Nanobody mutations at an interface with ABHD10

The target was a protein from Gammaproteobacteria annotated as mitochondrial palmitoyl-protein thioesterase ABHD10, or possibly one domain of it. Its binding site consisted mostly of loops, with some helical positions, and mixed hydrophobic side chains with polar and acidic ones.

Target sequence: MINPTVVFSHGQESGPWGTKINAMSKEAQSLGFEVESIDYQGISDPTERVQKLEKFCSKLEKPPVLIGSSMGGYVATAAAMNVNAIGLFVLAPAYFMPGYEDLMPAPPKIPIVIVHGWRDDVVPVSNSIRFASDCYAELHIVDGDHRLTSNIKEINFFLKNFLTRIVG

Starting nanobody (VHH): QVQLQESGGGLVQPGGSLRLSCAASGTLSSIFLLGWYRQAPGKERELVASITTRGRTKYAESVEGRFTISRDNVKNTLYLQMNSLKPEDTAMYYCRDPFSGSWGQGTQVTVSS

Co-folded model of the target and the binder:
């Protein structure tokens, strides 16, 4: 039995193999998942990033699990229904950003886990609380900042539990 | 990583004008959404104006019609043209990419007779 592909979406100024994605990809691979991380460098518009994600996922044999950070969290969320994702795992997702609140998608009706830092001074944690309360998403608020690089062990603990539930 | 630095603040009389500048250390066009924020003494920071790479703008109701945000990707600079200034516009002004890190020092605008 082949597990679904886990597809990663990075943030605005990072790349496909930053610290968090590397750590999460190793965790997913240890559980038997195939992993893909899309390179969005050179694409600043999140609507175009959503289109790239949708095009990539259209070629997959099984519905994917989507994982994203910051802008990539928004991108994964916005694509989830159109690619028939079976799960969504997002870190400090760029929800309800000032000046662009109207870009928010309807919450997808799939398992969602959100991890957000209390000390996030880029994306307020209240935005994830708002989103999670609207759709009853699983929300983990940790003692971390926007990057969550000090919380990798916690992230991988939540990720392992999530991926195990998705395929179990 | 693109660094942003504010300048152009100062003391101005009511009804006057100022133009704030925000210089980028890197390529400004790689940043989708840029904004000007302000913080008056004892108040929370608030979004004043935002602009996307495609030029879509949004303004706080309190400044609409008086302020104009623009970006010059050749000069790697974001601007805020502030006209018809009021004492209520007195604040520290910051430029920011909301998808990136910490706040800068800002530039003080004081509107007083």
């Amino acid at each position: 039995m082949i597990n679904p592909t886990v597809v990663f979406s990075h943030g605005q100024e990072s790349g496909p193999w930053g610290t968090k994605i590397n750590a999460m990809s190793k965790e997913a691979q240890s559980l038997g998942f195939e992993v893909e991380s899309i390179d969005y460098q050179g694409i600043s518009d999140p609507t175009e990033r959503v289109q790239k994600l949708e095009k990539f996922c259209s070629k997959l044999e099984k519905p994917p699990v989507l994982i994203g950070s910051s802008m990539g969290g928004y991108v994964a969320t916005a694509a989830a229904m159109n690619v028939n994702a079976i799960g969504l795992f997002v870190l400090a997702p760029a929800y309800f950003m000032p000046g662009y609140e109207d870009l928010m998608p309807a919450p997808p009706k799939i398992p969602i886990v959100i991890v957000h830092g209390w000390r996030d001074d880029v994306v307020p944690v209240s935005n994830s609380i708002r989103f999670a309360s609207d759709c009853y998403a699983e929300l983990h608020i940790v003692d971390g900042d926007h990057r969550l690089t000090s919380n990798i062990k916690e992230i991988n603990f939540f990720l392992k539990n999530f991926l195990t539930r998705i395929v179990g | 990583q693109v660094q942003l630095q504010e300048s152009g603040g100062g003391l101005v009389q009511p009804g006057g004008s100022l133009r704030l500048s925000c210089a980028a250390s890197g390529t400004l066009s790689s940043i989708f959404l840029l904004g000007w924020y302000r913080q008056a003494p004892g108040k929370e920071r608030e979004l004043v104006a935002s602009i996307t790479t495609r030029g879509r703008t949004k303004y706080a109701e309190s400044v609409e019609g008086r302020f104009t945000i623009s970006r010059d990707n050749v000069k790697n600079t974001l601007y805020l043209q502030m006209n018809s200034l009021k004492p209520e516009d007195t604040a520290m002004y910051y430029c920011r990419d909301p998808f990136s890190g910490s706040w800068g020092q800002g530039t003080q605008v004081t509107v007083s007779s």

Residues were numbered sequentially along each chain, without an antibody numbering scheme. All structures and binding effects were computed, not measured, and may be mistaken. Each mutant was made from the best nanobody so far, called the parent sequence, and compared with it.

1. Phe99→Tyr altered a CDR3 ring that lay against target Met71, Ala94 and Met97. The mutant was predicted to bind better and became the parent sequence. Tyrosine kept those contacts and added target Gln12, while binder Arg56 gained a backbone hydrogen bond with target Tyr100 and a salt bridge to target Asp102. A hydroxyl-bearing ring probably suited this hydrophobic patch with a polar edge.

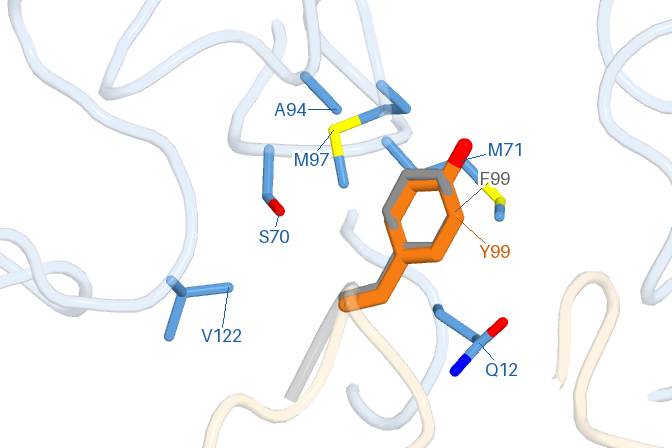
Phe99→Tyr near target Gln12, Met71, Ala94 and Met97, with the old side chain gray, the new one orange and target residues blue. The close-ups each come from a single predicted structure, whose polar contacts are dashed; the text follows the consensus of the predictions, so the two can differ.

2. Lys58→His replaced a CDR2 lysine that touched target Gly99 and Tyr100, hydrogen-bonded to the Gly99 backbone and paired with Asp102. Predicted affinity was essentially unchanged, and lysine stayed. Histidine retained only the packing against Gly99, suggesting that the lysine's polar bonds contributed little overall.

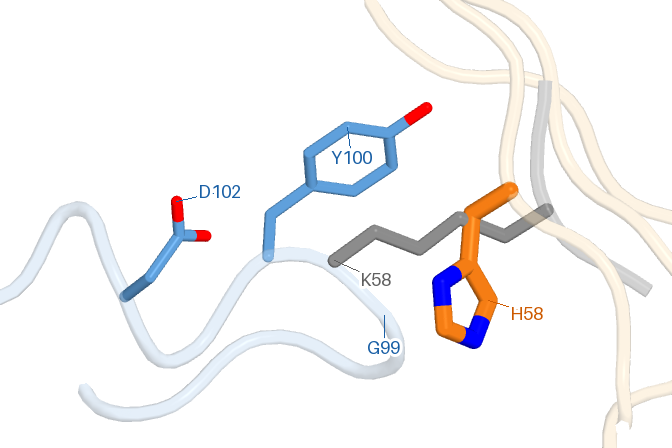
Lys58→His beside target Gly99, Tyr100 and Asp102.

3. Leu33→Ile changed a CDR1 residue resting on target Tyr100. The mutant was predicted to bind about as well and was not kept. Isoleucine met the same ring, which apparently accepted either hydrophobic shape.

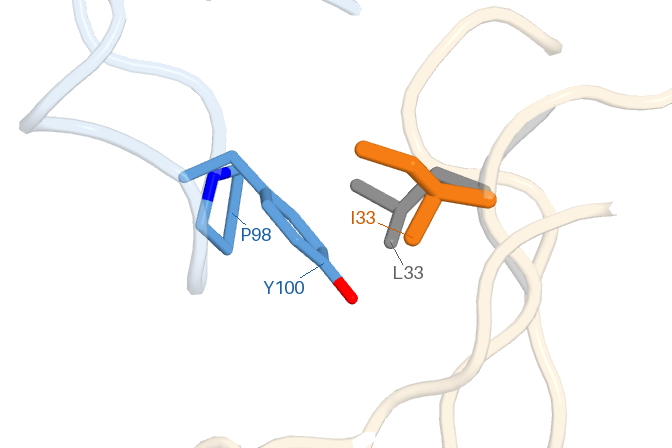
Leu33→Ile beside target Pro98 and Tyr100.

4. Ile31→Trp enlarged a CDR1 residue that only grazed target Gln12, Glu13 and Ser44. It was predicted to destabilize the complex severely and was discarded. No reliable binding arrangement emerged, perhaps because this polar edge had no room for an indole.

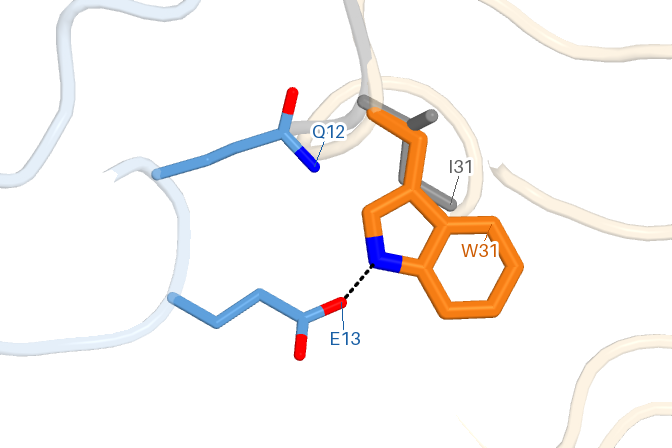
Ile31→Trp near target Gln12 and Glu13.

5. Ser30→Gly/Thr53→Ser trimmed CDR1 and CDR2 residues that both brushed target Ser44, the former also lying near Gln12. The pair was expected to enhance affinity and was carried forward. Binder Ser53 now hydrogen-bonded to target Ser44 and Gly30 remained marginal, while Arg56 lost its packing on target Tyr100 and its salt bridge. The new bond may have helped, but neither mutation was tested alone.

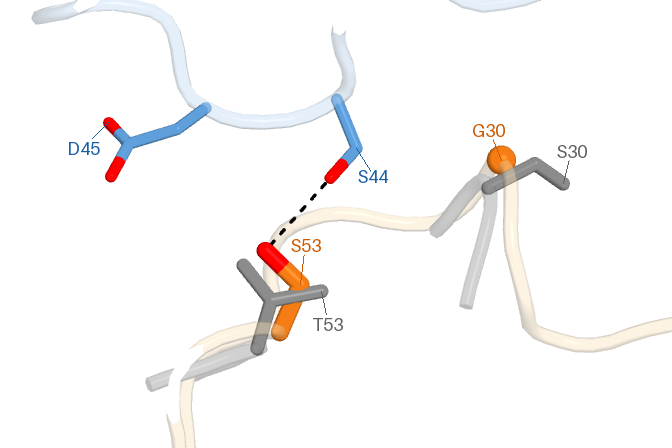
Ser30→Gly/Thr53→Ser near target Ser44 and Asp45.

6. Gly101→Asn added a side chain where CDR3 passed lightly by target Asp121 and Val122. Much worse binding was predicted, so glycine stayed. Asparagine packed against Val122, and binder Ser50 gained a hydrogen bond to target Tyr100. These added contacts did not explain the loss, although crowding or loop strain might have.

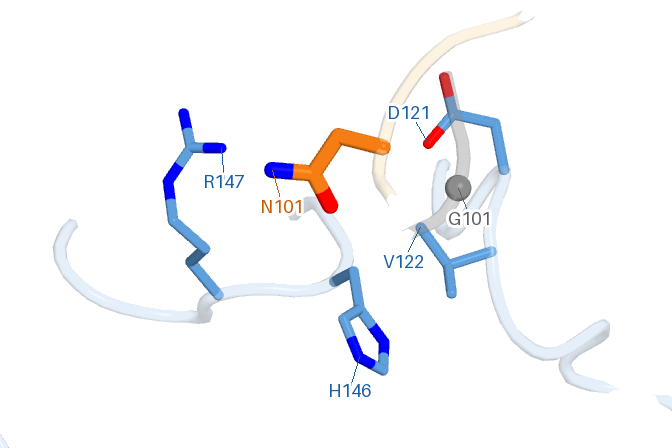
Gly101→Asn near target Asp121, Val122, His146 and Arg147, with the old binder superimposed on the new pose.

7. Phe32→Tyr/Tyr99→Gln changed two aromatic residues. Phe32, in CDR1, lay on target Ser44, Asp45 and Pro46 and made a backbone hydrogen bond with Gln12, while Tyr99 covered target Gln12, Met71, Ala94 and Met97. The mutant was expected to reduce affinity sharply and was dropped. It could not be docked with confidence. Polar, flexible glutamine seemed a poor substitute for a ring against methionines, though this pair alone could not establish the cause.

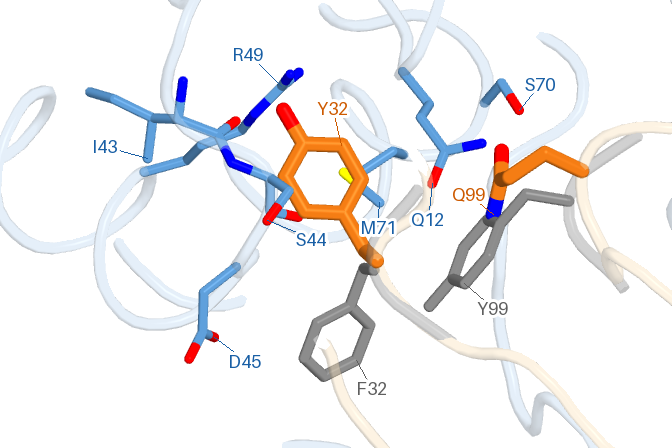
Phe32→Tyr/Tyr99→Gln superimposed on the earlier design's pose, near target Gln12, Ser44, Asp45 and Met71.

8. Ser53→Tyr replaced the CDR2 serine that hydrogen-bonded to target Ser44. Strong destabilization of the complex was predicted, and serine was retained. The mutant's placement was uncertain. Tyrosine also carries a hydroxyl, but probably held it too far out, on a ring too bulky for this spot.

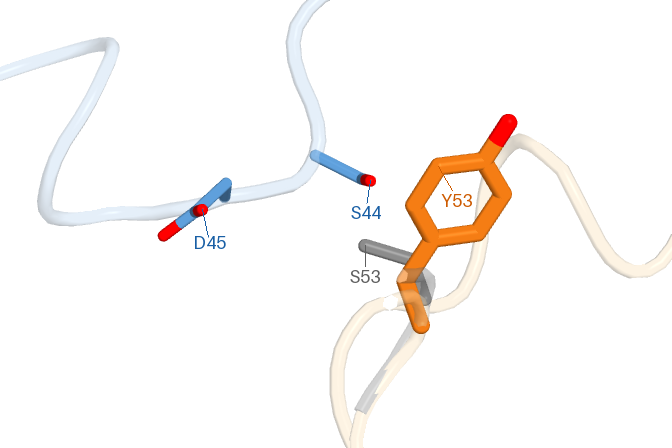
Ser53→Tyr near target Ser44 and Asp45.

9. Pro98→Met/Gly101→Ser changed two CDR3 residues with only glancing contacts, the proline with target Met97, Pro98 and Val122, and the glycine with Asp121 and Val122. Predicted to stabilize the complex, this mutant became the parent sequence. Binder Met98 packed on target Pro98, which framework Leu47 no longer did, and Ser101 remained peripheral. Binder Ser29 gained a backbone hydrogen bond with target Ser44, and Arg56 recovered its lost contacts. Methionine's hydrophobic reach or a reshaped loop could have contributed, but the two mutations were not separated.

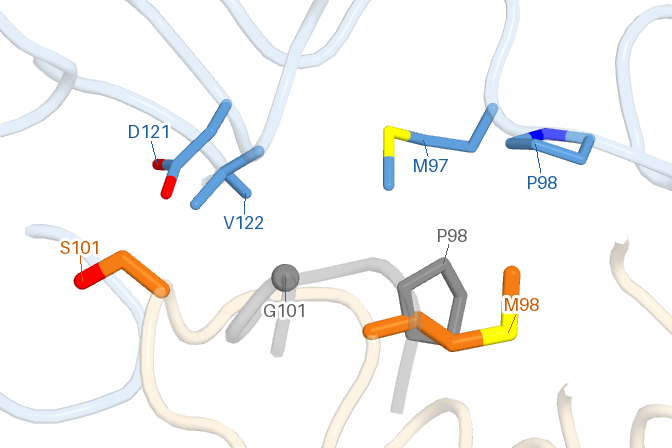
Pro98→Met/Gly101→Ser near target Met97, Pro98, Asp121 and Val122.

10. Arg56→Leu/Ser100→Trp replaced a CDR2 arginine that engaged target Tyr100 through packing and a backbone hydrogen bond and paired with Asp102, along with a CDR3 serine that skimmed target Val122. The mutant was predicted to bind worse and was set aside. Leu56 scarcely reached target Tyr100, Trp100 lay against target Glu13, and binder Leu47 returned to target Pro98. Either the lost arginine contacts or a large ring beside a carboxylate could have been responsible.

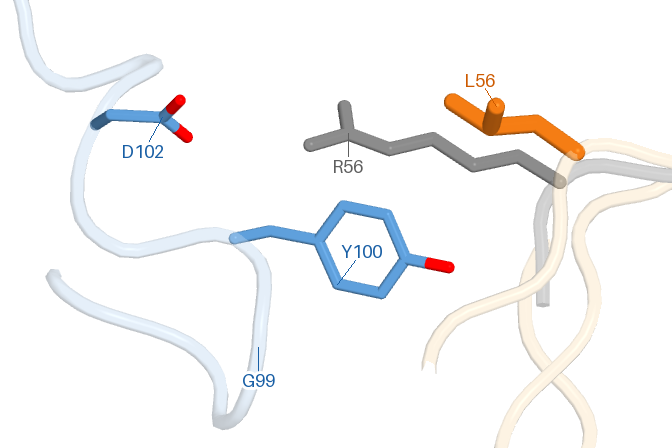
Arg56→Leu beside target Gly99, Tyr100 and Asp102.

11. Phe32→Leu removed the CDR1 ring from target Ser44, Asp45 and Pro46, at the position whose backbone bonded to Gln12. This was expected to reduce affinity greatly, and phenylalanine stayed. Leucine still touched Ser44 and Pro46, but exchanged Asp45 and Gln12 for packing and a backbone hydrogen bond with target Tyr100. Binder Leu33 and Thr52 gained contacts along target Met97 to Gly99, while Ser29 and Ser53 lost their bonds to target Ser44 and Arg54 its salt bridge to target Asp45. The flat ring had apparently held the surrounding interface in register.

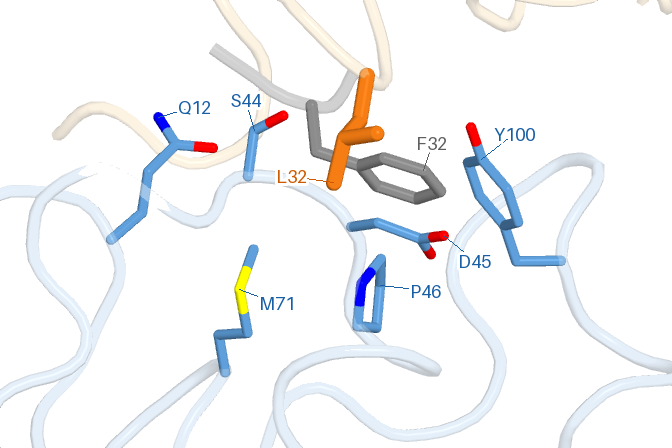
Phe32→Leu among target Gln12, Ser44, Asp45, Pro46, Met71 and Tyr100.

12. Arg56→Leu, now alone, replaced the arginine that engaged target Tyr100 and Asp102. Expected affinity hardly moved, and the parent sequence stood. Leucine again made only faint contact with Tyr100. The arginine's interactions thus looked dispensable, pointing to Ser100→Trp as the likelier liability in mutant 10.

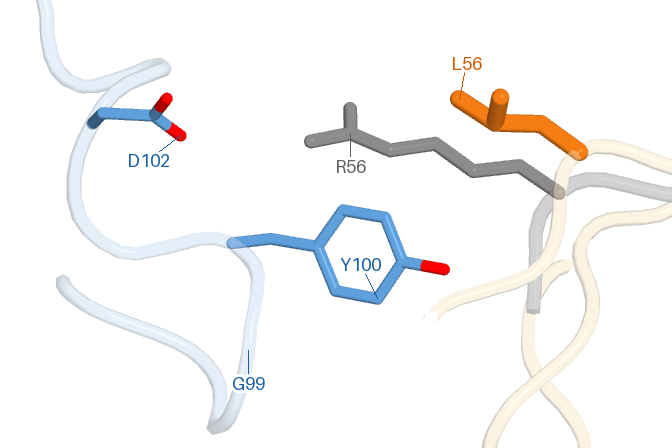
Arg56→Leu near target Gly99, Tyr100 and Asp102.

13. Arg56→Met/Ser101→Ile changed the same arginine and the serine lying loosely by target Asp121 and Val122. The pair was predicted to destabilize the complex and was not adopted. Met56 just reached target Gly99, while Ile101 pressed against target Val122, His146 and Arg147. Binder Leu47 regained target Pro98, but Ser53 lost its hydrogen bond. Since position 56 had tolerated leucine, bulk at 101 was the likelier cause, consistent with the asparagine result.

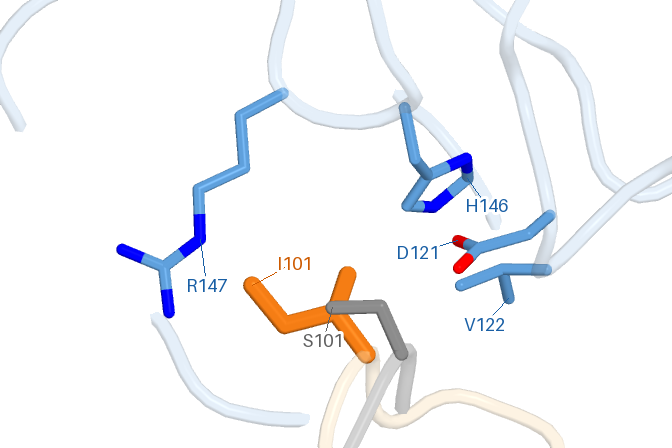
Ser101→Ile near target Asp121, Val122, His146 and Arg147.

14. Phe32→Tyr/Arg56→Val altered the ring on target Ser44, Asp45 and Pro46 and the arginine at target Tyr100 and Asp102. Binding was predicted to be similar, so neither mutation was kept. Tyrosine preserved phenylalanine's contacts and added target Met71, while valine only brushed Tyr100. Both were probably tolerated, although opposing effects could have cancelled.

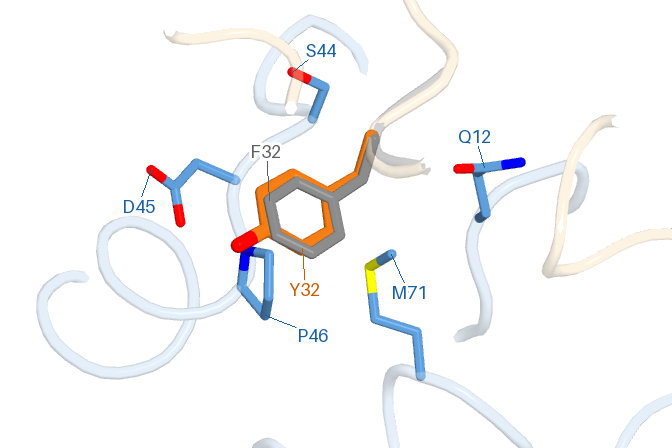
Phe32→Tyr near target Gln12, Ser44, Asp45, Pro46 and Met71.

15. Phe32→Tyr alone added a hydroxyl to the ring lying over target Ser44 to Pro46. It was expected to leave affinity about the same, and phenylalanine remained. The packing and the backbone bond with target Gln12 survived, and Met71 was again reached. This implicated Tyr99→Gln in mutant 7, although that parent sequence had differed.

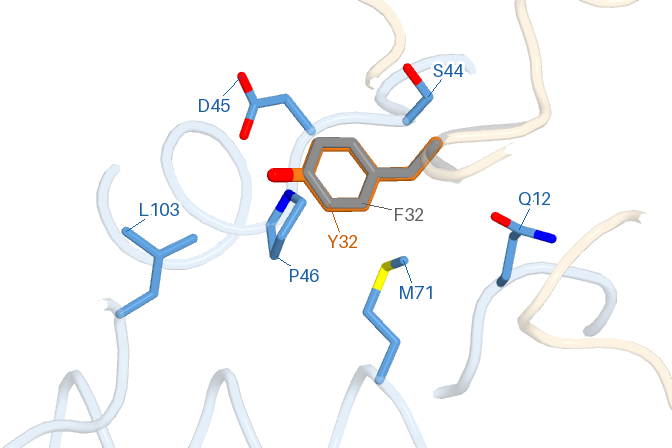
Phe32→Tyr among target Gln12, Ser44, Asp45, Pro46, Met71 and Leu103.

16. Lys58→His revisited the CDR2 lysine, which still touched target Gly99 and Tyr100 and bonded to the Gly99 backbone, but no longer paired with Asp102. The mutant was predicted to bind better and was kept. Histidine lost the hydrogen bond but packed on both residues. Unlike in mutant 2, it sacrificed no salt bridge and retained target Tyr100, which may explain the different outcome.

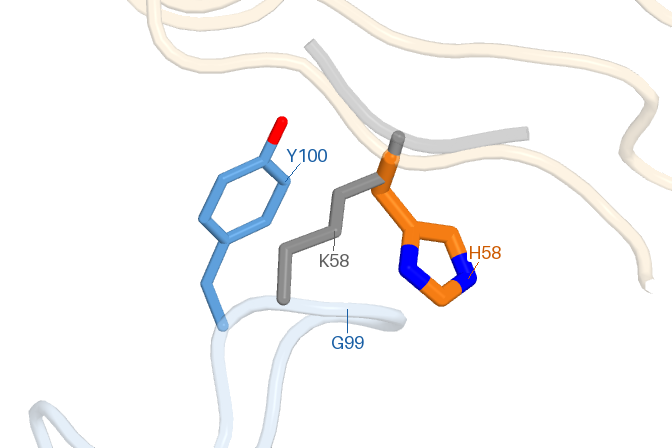
Lys58→His beside target Gly99 and Tyr100.

Mutant 16 was the best design overall. It carried Ser30→Gly/Thr53→Ser/Lys58→His/Pro98→Met/Phe99→Tyr/Gly101→Ser, had a confidently modelled interface, and was predicted to bind far better than the starting nanobody.

Final sequence: QVQLQESGGGLVQPGGSLRLSCAASGTLSGIFLLGWYRQAPGKERELVASITSRGRTHYAESVEGRFTISRDNVKNTLYLQMNSLKPEDTAMYYCRDMYSSSWGQGTQVTVSS

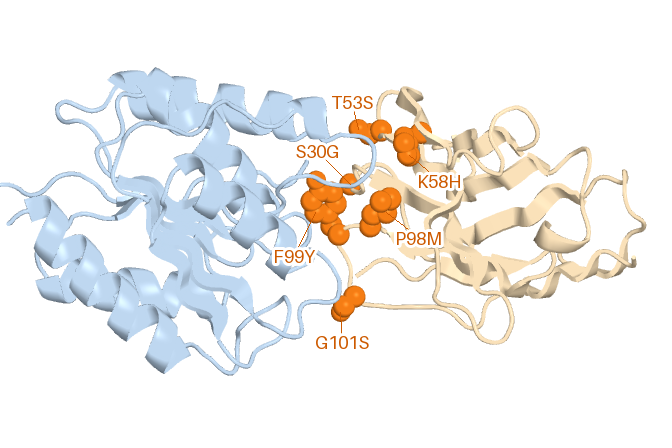
The whole final complex, with the target pale blue, the binder pale orange and side chains that differ from the start as orange spheres.

For this target, the predictions favored two aromatic anchors on the binder: phenylalanine or tyrosine at 32, over target Ser44 to Pro46, and tyrosine at 99, against target Gln12, Met71, Ala94 and Met97. They also favored packing along target Pro98 to Tyr100, supplied by binder Leu33, His58 and Met98, and a small hydrogen-bonding residue at 53 facing target Ser44. The benefit of histidine depended on context, and Ser53 and Met98 were each introduced only in a pair. Binder Arg54 paired with target Asp45 and Glu48, and Arg96 and Asp97 bonded to target Asp121 and Gln12, but these were never varied. Position 56 could give up its salt bridge. The predictions argued against losing either aromatic ring, against large rings at 31, 53 and probably 100, and against side chains larger than serine at 101, even when they added contacts.